# Mutating a minibinder against transcription elongation factor Spt5

Target, Spt5: MPESKFFIIRTTGGQEHTVARLIENRIAIKNIGILSVLVLDNMKGYIIIEAMDGNALIEALSGLKHVRGQLKGEMDFKDIEGMLIKKPAVSELAVDDVVEIIGGPFKGMKARITRVDYDKQEARVVLLDAQYQLPVTIDTNYLKLLQKASQQQKAE

Starting binder: MSKKEKLKKYEKAKKELIKLVKKLTEEEIEEIAEKYPPKYSNPGMQLVMFQSIFDPVIFMIFSDRMLKEYLKNAKKYVKELEEQ

Co-folded model of the target and the binder:
């Protein structure tokens, strides 16, 4: 039995709800194979789209403003379900720390912090496991510290 | 029907679904997901959708097809509760 697939789409920061609304308007009047769109407040610059396949995604996004590209595609629900879990405070994180992403569409990936916004509890990171150096802004609740930038001890 | 009129119908159905789900407990929305798995979507997405109505940090939209299915499932569940 075919199951829906999940895709991560990069948007202009701050335009996530705008893009979601544009998609909503399109799918409310057209029979496009998009099932749902998620915007998570803790995942700036990205939206998650549930679709029947990649062709439906292309049709839904064609010509929309603020869409910057596809980061990841063809994930299953289990790959995104952990994004609902809340995690520790941002104050423990600093620039150049190495972290593991423990929830959301990037779960299991390692990244290096390039910027921390302590007031918004967000961090800009560069994915270390990806083929390309993609900048991602992630809620620090989804980050687990692996190694401090100080390199105080490399053990563990 | 115009694009504007289609959007109004969609928004009305969306508001109806939200109103209906807000009358349910968390246990009841979990039961809907178990009893009426959606045809095309992951059953967990129906549960997440219903839970998102109570959690403002999650914003979801869904296709007209999924909206109609979710609304149908919620209505069917409520009807069964009233008959008990």
């Amino acid at each position: 039995m075919p199951e829906s697939k999940f895709f991560i789409i990069r948007t202009t920061g701050g335009q996530e709800h705008t893009v979601a609304r544009l998609i909503e308007n399109r799918i409310a009047i057209k029979n496009i194979g998009i099932l749902s769109v998620l915007v998570l407040d803790n995942m700036k610059g990205y939206i998650i789209i549930e679709a029947m396949d990649g062709n439906a995604l292309i049709e839904a996004l064609s010509g929309l403003k603020h869409v910057r590209g596809q980061l990841k595609g063809e994930m299953d629900f289990k790959d995104i379900e952990g994004m609902l879990i809340k995690k520790p405070a941002v104050s423990e994180l600093a620039v150049d720390d190495v972290v593991e992403i423990i929830g959301g569409p990037f779960k299991g990936m390692k990244a290096r912090i390039t910027r921390v916004d302590y007031d918004k509890q967000e961090a800009r990171v560069v994915l270390l496991d990806a083929q390309y150096q993609l900048p991602v802004t992630i809620d620090t609740n989804y980050l687990k510290l692996l190694q401090k930038a100080s390199q105080q001890q490399k053990a563990e | 029907m115009s694009k504007k009129e289609k959007l109004k119908k969609y928004e009305k159905a969306k508001k109806e679904l939200i109103k209906l789900v807000k009358k349910l407990t968390e246990e009841e929305i979990e039961e809907i997901a178990e009893k009426y798995p959606p045809k095309y979507s992951n059953p967990g997405m129906q549960l997440v959708m219903f839970q998102s109505i109570f959690d403002p940090v999650i914003f979801m939209i869904f296709s007209d097809r999924m909206l109609k299915e979710y609304l149908k499932n919620a209505k069917k569940y409520v009807k069964e509760l009233e008959e008990q």

All structures here are generated by a model, and every effect on binding is predicted from them rather than measured.

## M60F

The starting binder is the first running best. Its M60, on the strand, rests against target L38. Is predicted binding up, down or flat after M60F?

Flat, so M60 stays. The phenylalanine keeps L38 and adds target S36, while binder I58 also reaches L38. The extra contact apparently adds little to what methionine provides.

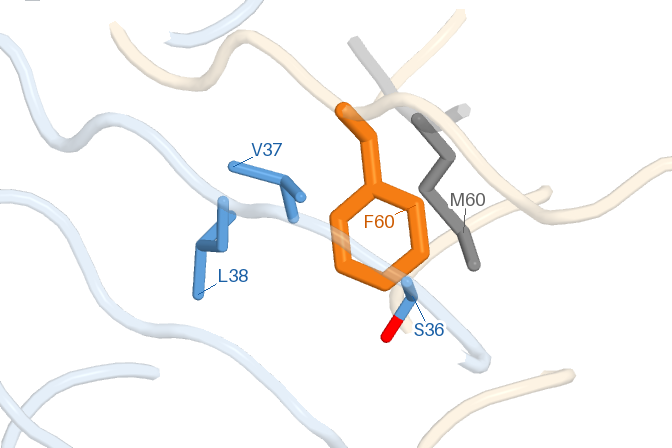
M60F beside target S36, V37 and L38, with the old side chain gray, the new one orange and target residues blue. The close-ups each come from a single predicted structure, whose polar contacts are dashed; the text counts only contacts that most of the models share.

## I58F

Binder I58, also on the strand, lies against target L40. Does I58F strengthen or weaken the modelled complex?

It does neither, and the running best stands. The ring spans target L38 and L40, but isoleucine may already supply enough hydrophobic surface for this patch.

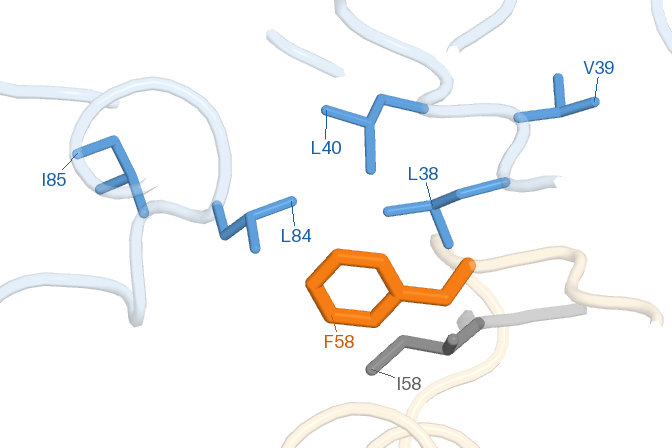
I58F with target L38, V39, L40, L84 and I85.

## N42S/P43E/F59Y

Binder loop residue N42 touches target F77 and hydrogen-bonds through its backbone to E50, while binder P43 in helix 3 has no steady partner. On the strand, F59 meets target H17, A20, R21 and V39. True or false: N42S/P43E/F59Y strengthens predicted binding.

False; it is essentially unchanged, and the mutant is set aside. S42 keeps F77 but loses the E50 bond, and E43 finds no lasting contact. Y59 loses R21 but retains the other partners and the backbone pairing with V39. The individual effects cannot be separated.

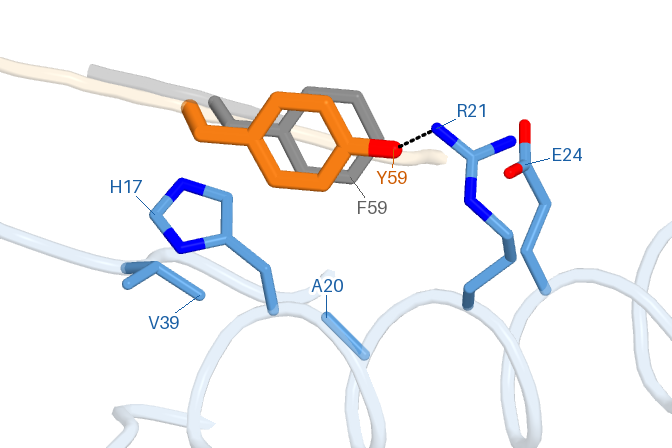
F59Y near target H17, A20, R21 and V39, with the old binder overlaid on the new pose.

## Y10L/K14R/I61R

In binder helix 1, Y10 hydrogen-bonds to target E24 and touches A28, and K14 forms a salt bridge with E24. Strand residue I61 contacts target I23, E24 and V37. Does Y10L/K14R/I61R send computed binding up or down, or leave it flat?

It stays flat, and none of the mutations is kept. L10 only grazes A28, and R14 has no steady contact. R61 keeps the backbone pairing with V37 and forms a salt bridge with E24, though close to the positive target R21. The new bridge may offset the lost ties to E24.

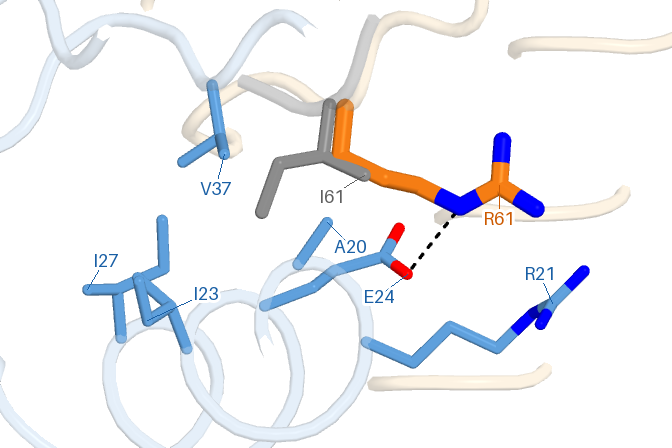
I61R among target A20, R21, I23, E24, I27 and V37.

## L7S

Binder L7 in helix 1 leans on target N25. Is L7S predicted to strengthen or weaken the complex?

Neither, so leucine remains. Serine just brushes target A28 and I29, and the hydrogen bonds from binder Y10 to target E24 and binder R65 to target N31 disappear. These contacts seem to carry little weight.

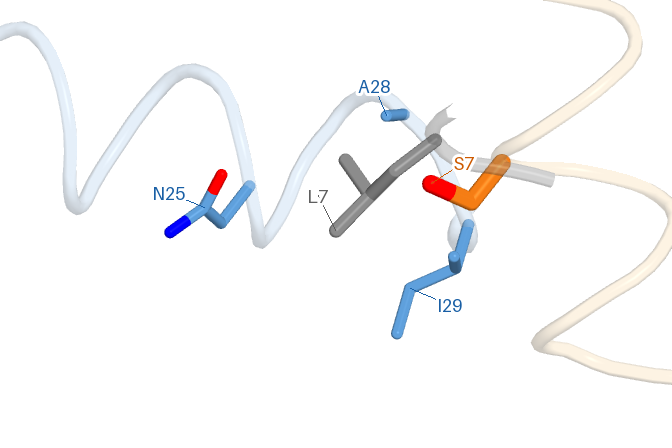
L7S with target N25, A28 and I29.

## L7Q

True or false: replacing the same leucine, next to target N25, with the longer polar side chain of L7Q improves predicted binding.

False; it is about the same, and the running best holds. Glutamine makes only glancing contact with target A28, while binder K6, Y10 and I61 each lose some packing. As with serine, the result suggests a tolerant position.

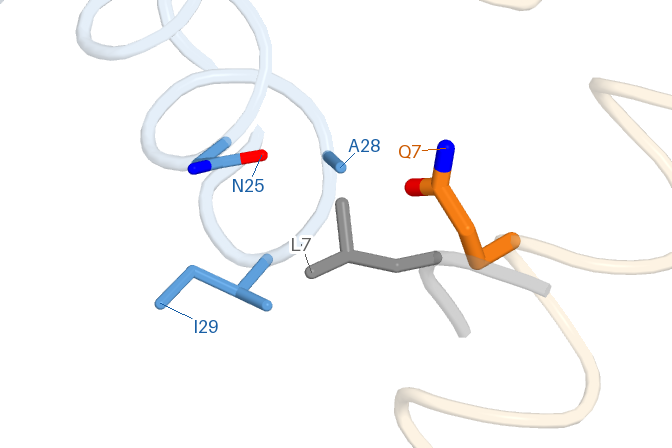
L7Q with target N25, A28 and I29.

## I58V

I58V trims one carbon from the binder side chain that lies on target L40. Up, down or flat for modelled binding?

Flat, and I58 is retained. Valine still reaches L40, although binder I61 loses target I23. A smaller branched hydrophobic residue appears to be sufficient here.

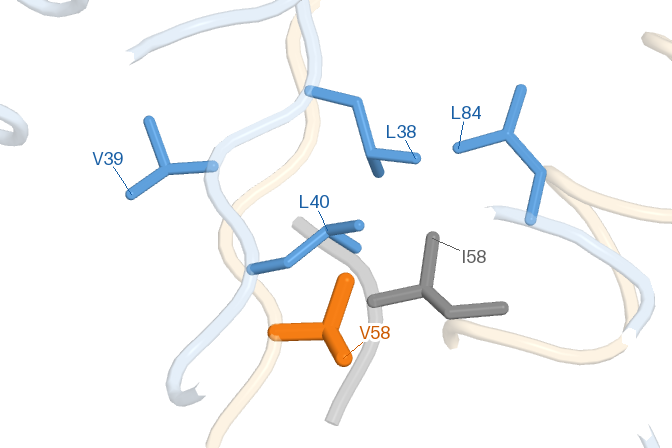
I58V beside target L38, V39, L40 and L84.

## V57D

Binder V57, in the loop just before the strand, makes a backbone-to-backbone hydrogen bond with target D41. Does V57D strengthen or weaken the predicted complex?

It strengthens it greatly, and this mutant becomes the running best. Aspartate keeps the backbone bond and now also nestles against D41. Binder I61 trades target I23 for I27, binder D64 gains target A28, and binder S63 loses its packing with target L35.

Two nearby carboxylates would normally repel, so the contacts do not readily explain the gain. One possibility is that aspartate, common in turns, suits this loop better than the β-branched valine.

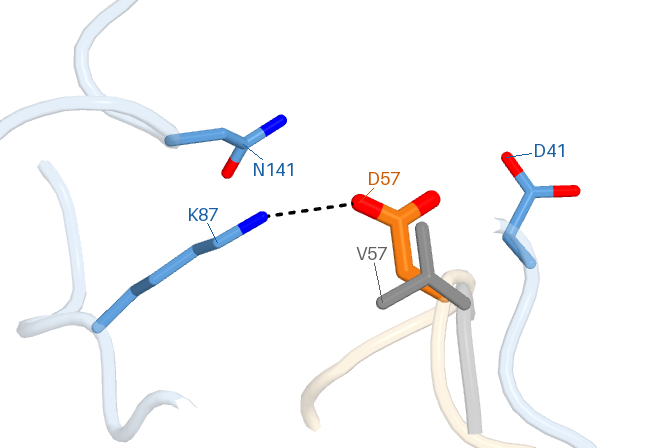
V57D near target D41, K87 and N141, with the old binder overlaid on the new pose.

## I58T

With V57D in place, binder I58 still sits on target L40. True or false: I58T strengthens computed binding.

False; predicted binding gets weaker, and the mutation is dropped. Threonine touches target L38 instead of L40, and binder M60 loses L38 amid other shifts. Valine is nearly the same size and was tolerated in the starting binder, so the likely problem is a polar hydroxyl among the target's leucines.

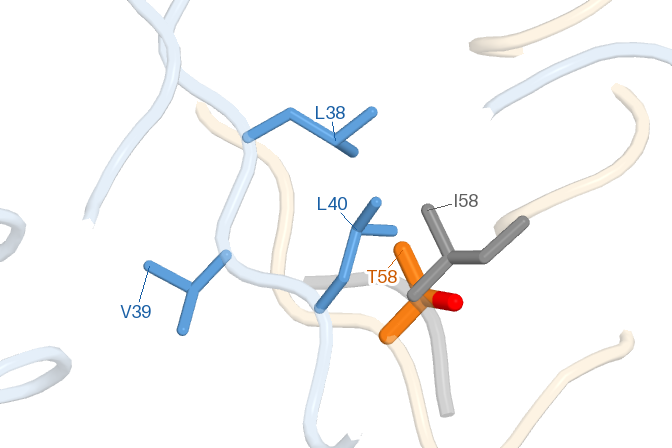
I58T with target L38, V39 and L40.

## D57N

Binder D57 touches target D41 and bonds to its backbone. D57N removes the charge while keeping the shape. Is predicted binding up, down or flat?

Flat, so D57 stays. Asparagine preserves both interactions without the like-charge pairing. The advantage over valine therefore probably comes from a shape or polarity that the two residues share, with no need for a negative charge.

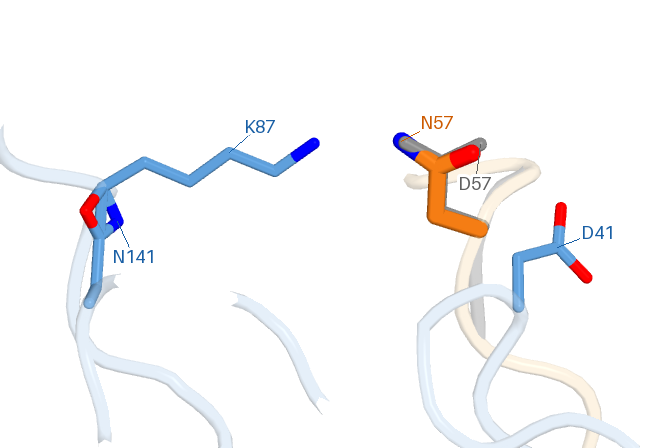
D57N near target D41, K87 and N141.

## L7N

In the running best, binder L7 only skims target N25, A28 and I29. Does L7N strengthen or weaken the modelled complex?

It does neither and is not kept. Asparagine stays in light contact with N25 and A28. Elsewhere, binder D57 gains a salt bridge with target K86, while packing on target I27 and A28 by binder I61 and D64 is lost. Position 7 again looks peripheral.

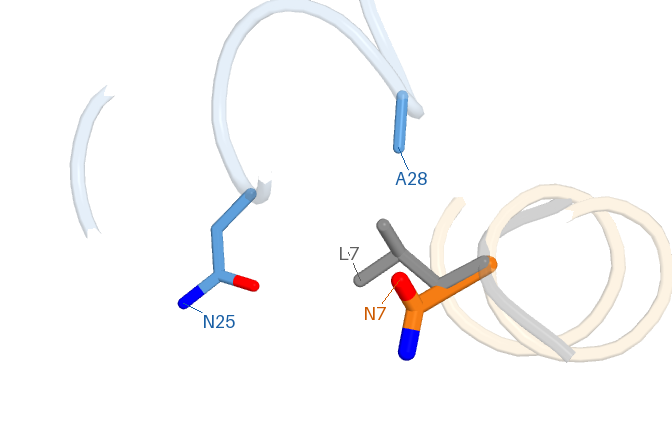
L7N beside target N25 and A28, with the old binder overlaid on the new pose.

## Y10K

Binder Y10 lies across target E24 and A28 and hydrogen-bonds to E24. True or false: Y10K is expected to tighten binding.

False; the prediction hardly moves, and tyrosine stays. Lysine forms a salt bridge with E24 but gives up the ring's packing. One way of engaging the glutamate seems to substitute for the other.

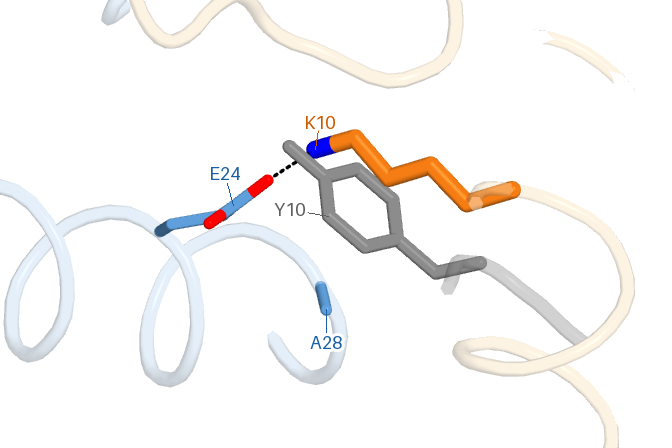
Y10K with target E24 and A28.

## L47E

Binder L47, in helix 3, has no consistent contact with the target. Up, down or flat: where does computed binding go after L47E?

Down, so the running best is unchanged. Glutamate has no consistent target contact either, and small shifts at binder S63 and D64 do not explain the loss. Perhaps leucine supports the binder's own fold in a way that a charged residue cannot.

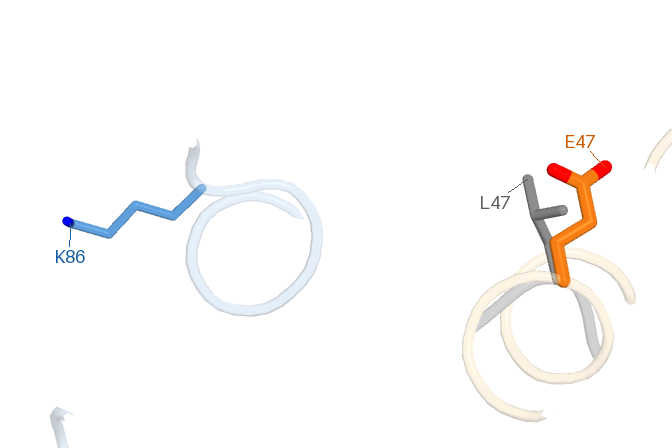
L47E with target K86.

## K6I/L7Y/I61Y

In binder helix 1, K6 rests on target I29, and L7 lightly touches N25, A28 and I29. Binder I61 meets target E24, I27 and V37. Does K6I/L7Y/I61Y strengthen or weaken the predicted complex?

It weakens it, and the mutant is discarded. I6 only grazes A28, whereas Y7 settles onto N25, A28 and I29 and hydrogen-bonds to the N25 backbone. Y61 hydrogen-bonds to target H17 and covers A20, R21, E24 and V39, while binder F59 loses A20 and R21. The large ring at 61 may be crowding its neighbor, although no single mutation can be blamed.

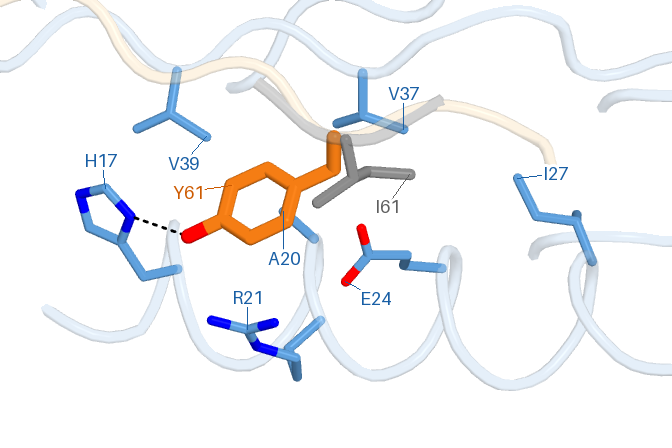
I61Y among target H17, A20, R21, E24, I27, V37 and V39.

## I61V

Besides touching target E24, I27 and V37, binder I61 pairs with the backbone of V37. True or false: I61V strengthens predicted binding.

True, and by a large margin, so I61V joins V57D in the running best. Valine keeps E24, V37 and the backbone bond. It gives up I27, which binder S63 now contacts along with target L35. The shorter side chain plausibly lets the end of the strand seat more comfortably.

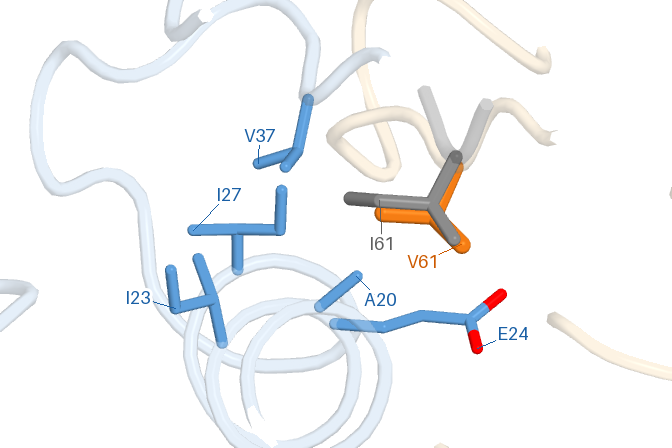
I61V with target A20, I23, E24, I27 and V37.

## Y40G/F59Y/F62I

Binder loop residue Y40 touches target M52. On the binder's strand, F59 covers target H17, A20, R21 and V39, and F62 only brushes target I27, L35 and S36. Is modelled binding up, down or flat after Y40G/F59Y/F62I?

Up, and all three mutations are carried forward. G40 has only faint contact with L35 and M52, Y59 keeps the phenylalanine's partners, and I62 sits against S36. The β-branched isoleucine may suit the strand, and glycine may relax the loop, but no mutant isolates any of these changes.

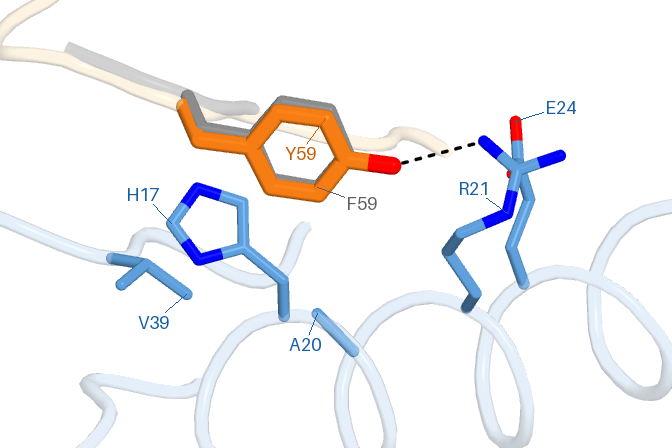
F59Y beside target H17, A20, R21, E24 and V39.

## Y40G/V57D/F59Y/I61V/F62I

The best design overall combines these five mutations and is predicted to bind far better than the start, with a confidently modelled interface.

Final binder: MSKKEKLKKYEKAKKELIKLVKKLTEEEIEEIAEKYPPKGSNPGMQLVMFQSIFDPDIYMVISDRMLKEYLKNAKKYVKELEEQ

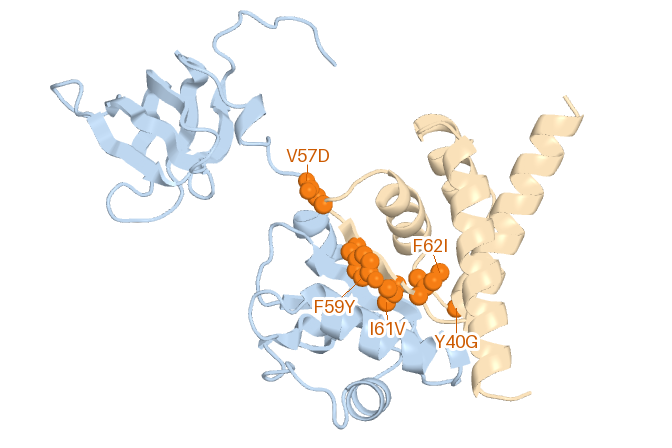
The final complex, with Spt5 pale blue, the binder pale orange and side chains that differ from the start as orange spheres.

## What Spt5 wants from a binder

The predictions favor a binder strand that pairs with the edge of a target strand, with backbone hydrogen bonds from binder positions 57, 59, 61 and 63 to target D41, V39, V37 and L35. The largest predicted gains lie along this stretch: a small polar residue at 57, where aspartate and asparagine do about equally well, and a compact valine at 61.

Binder position 58 favors a hydrophobic side chain against target L40, whether isoleucine, valine or phenylalanine. An aromatic ring at 59 covers target H17, A20 and R21, though only aromatics are tried there. Position 60 accepts methionine or phenylalanine, and G40, Y59 and I62 are favored as a group.

Around the strand, binder S41, N42 and M45 engage the target patch of E50, F77 and F6, and binder D55 and D57 form salt bridges with target K86. Binder Y10 and K14 engage target E24, but helix 1 tolerates several substitutions at positions 7 and 10.

The predictions disfavor polar threonine at 58 and glutamate at 47, even though the latter has no steady target contact. They also disfavor the bulky K6I/L7Y/I61Y combination despite its new hydrogen bonds. In these models, a well-seated strand appears to matter more than added contacts.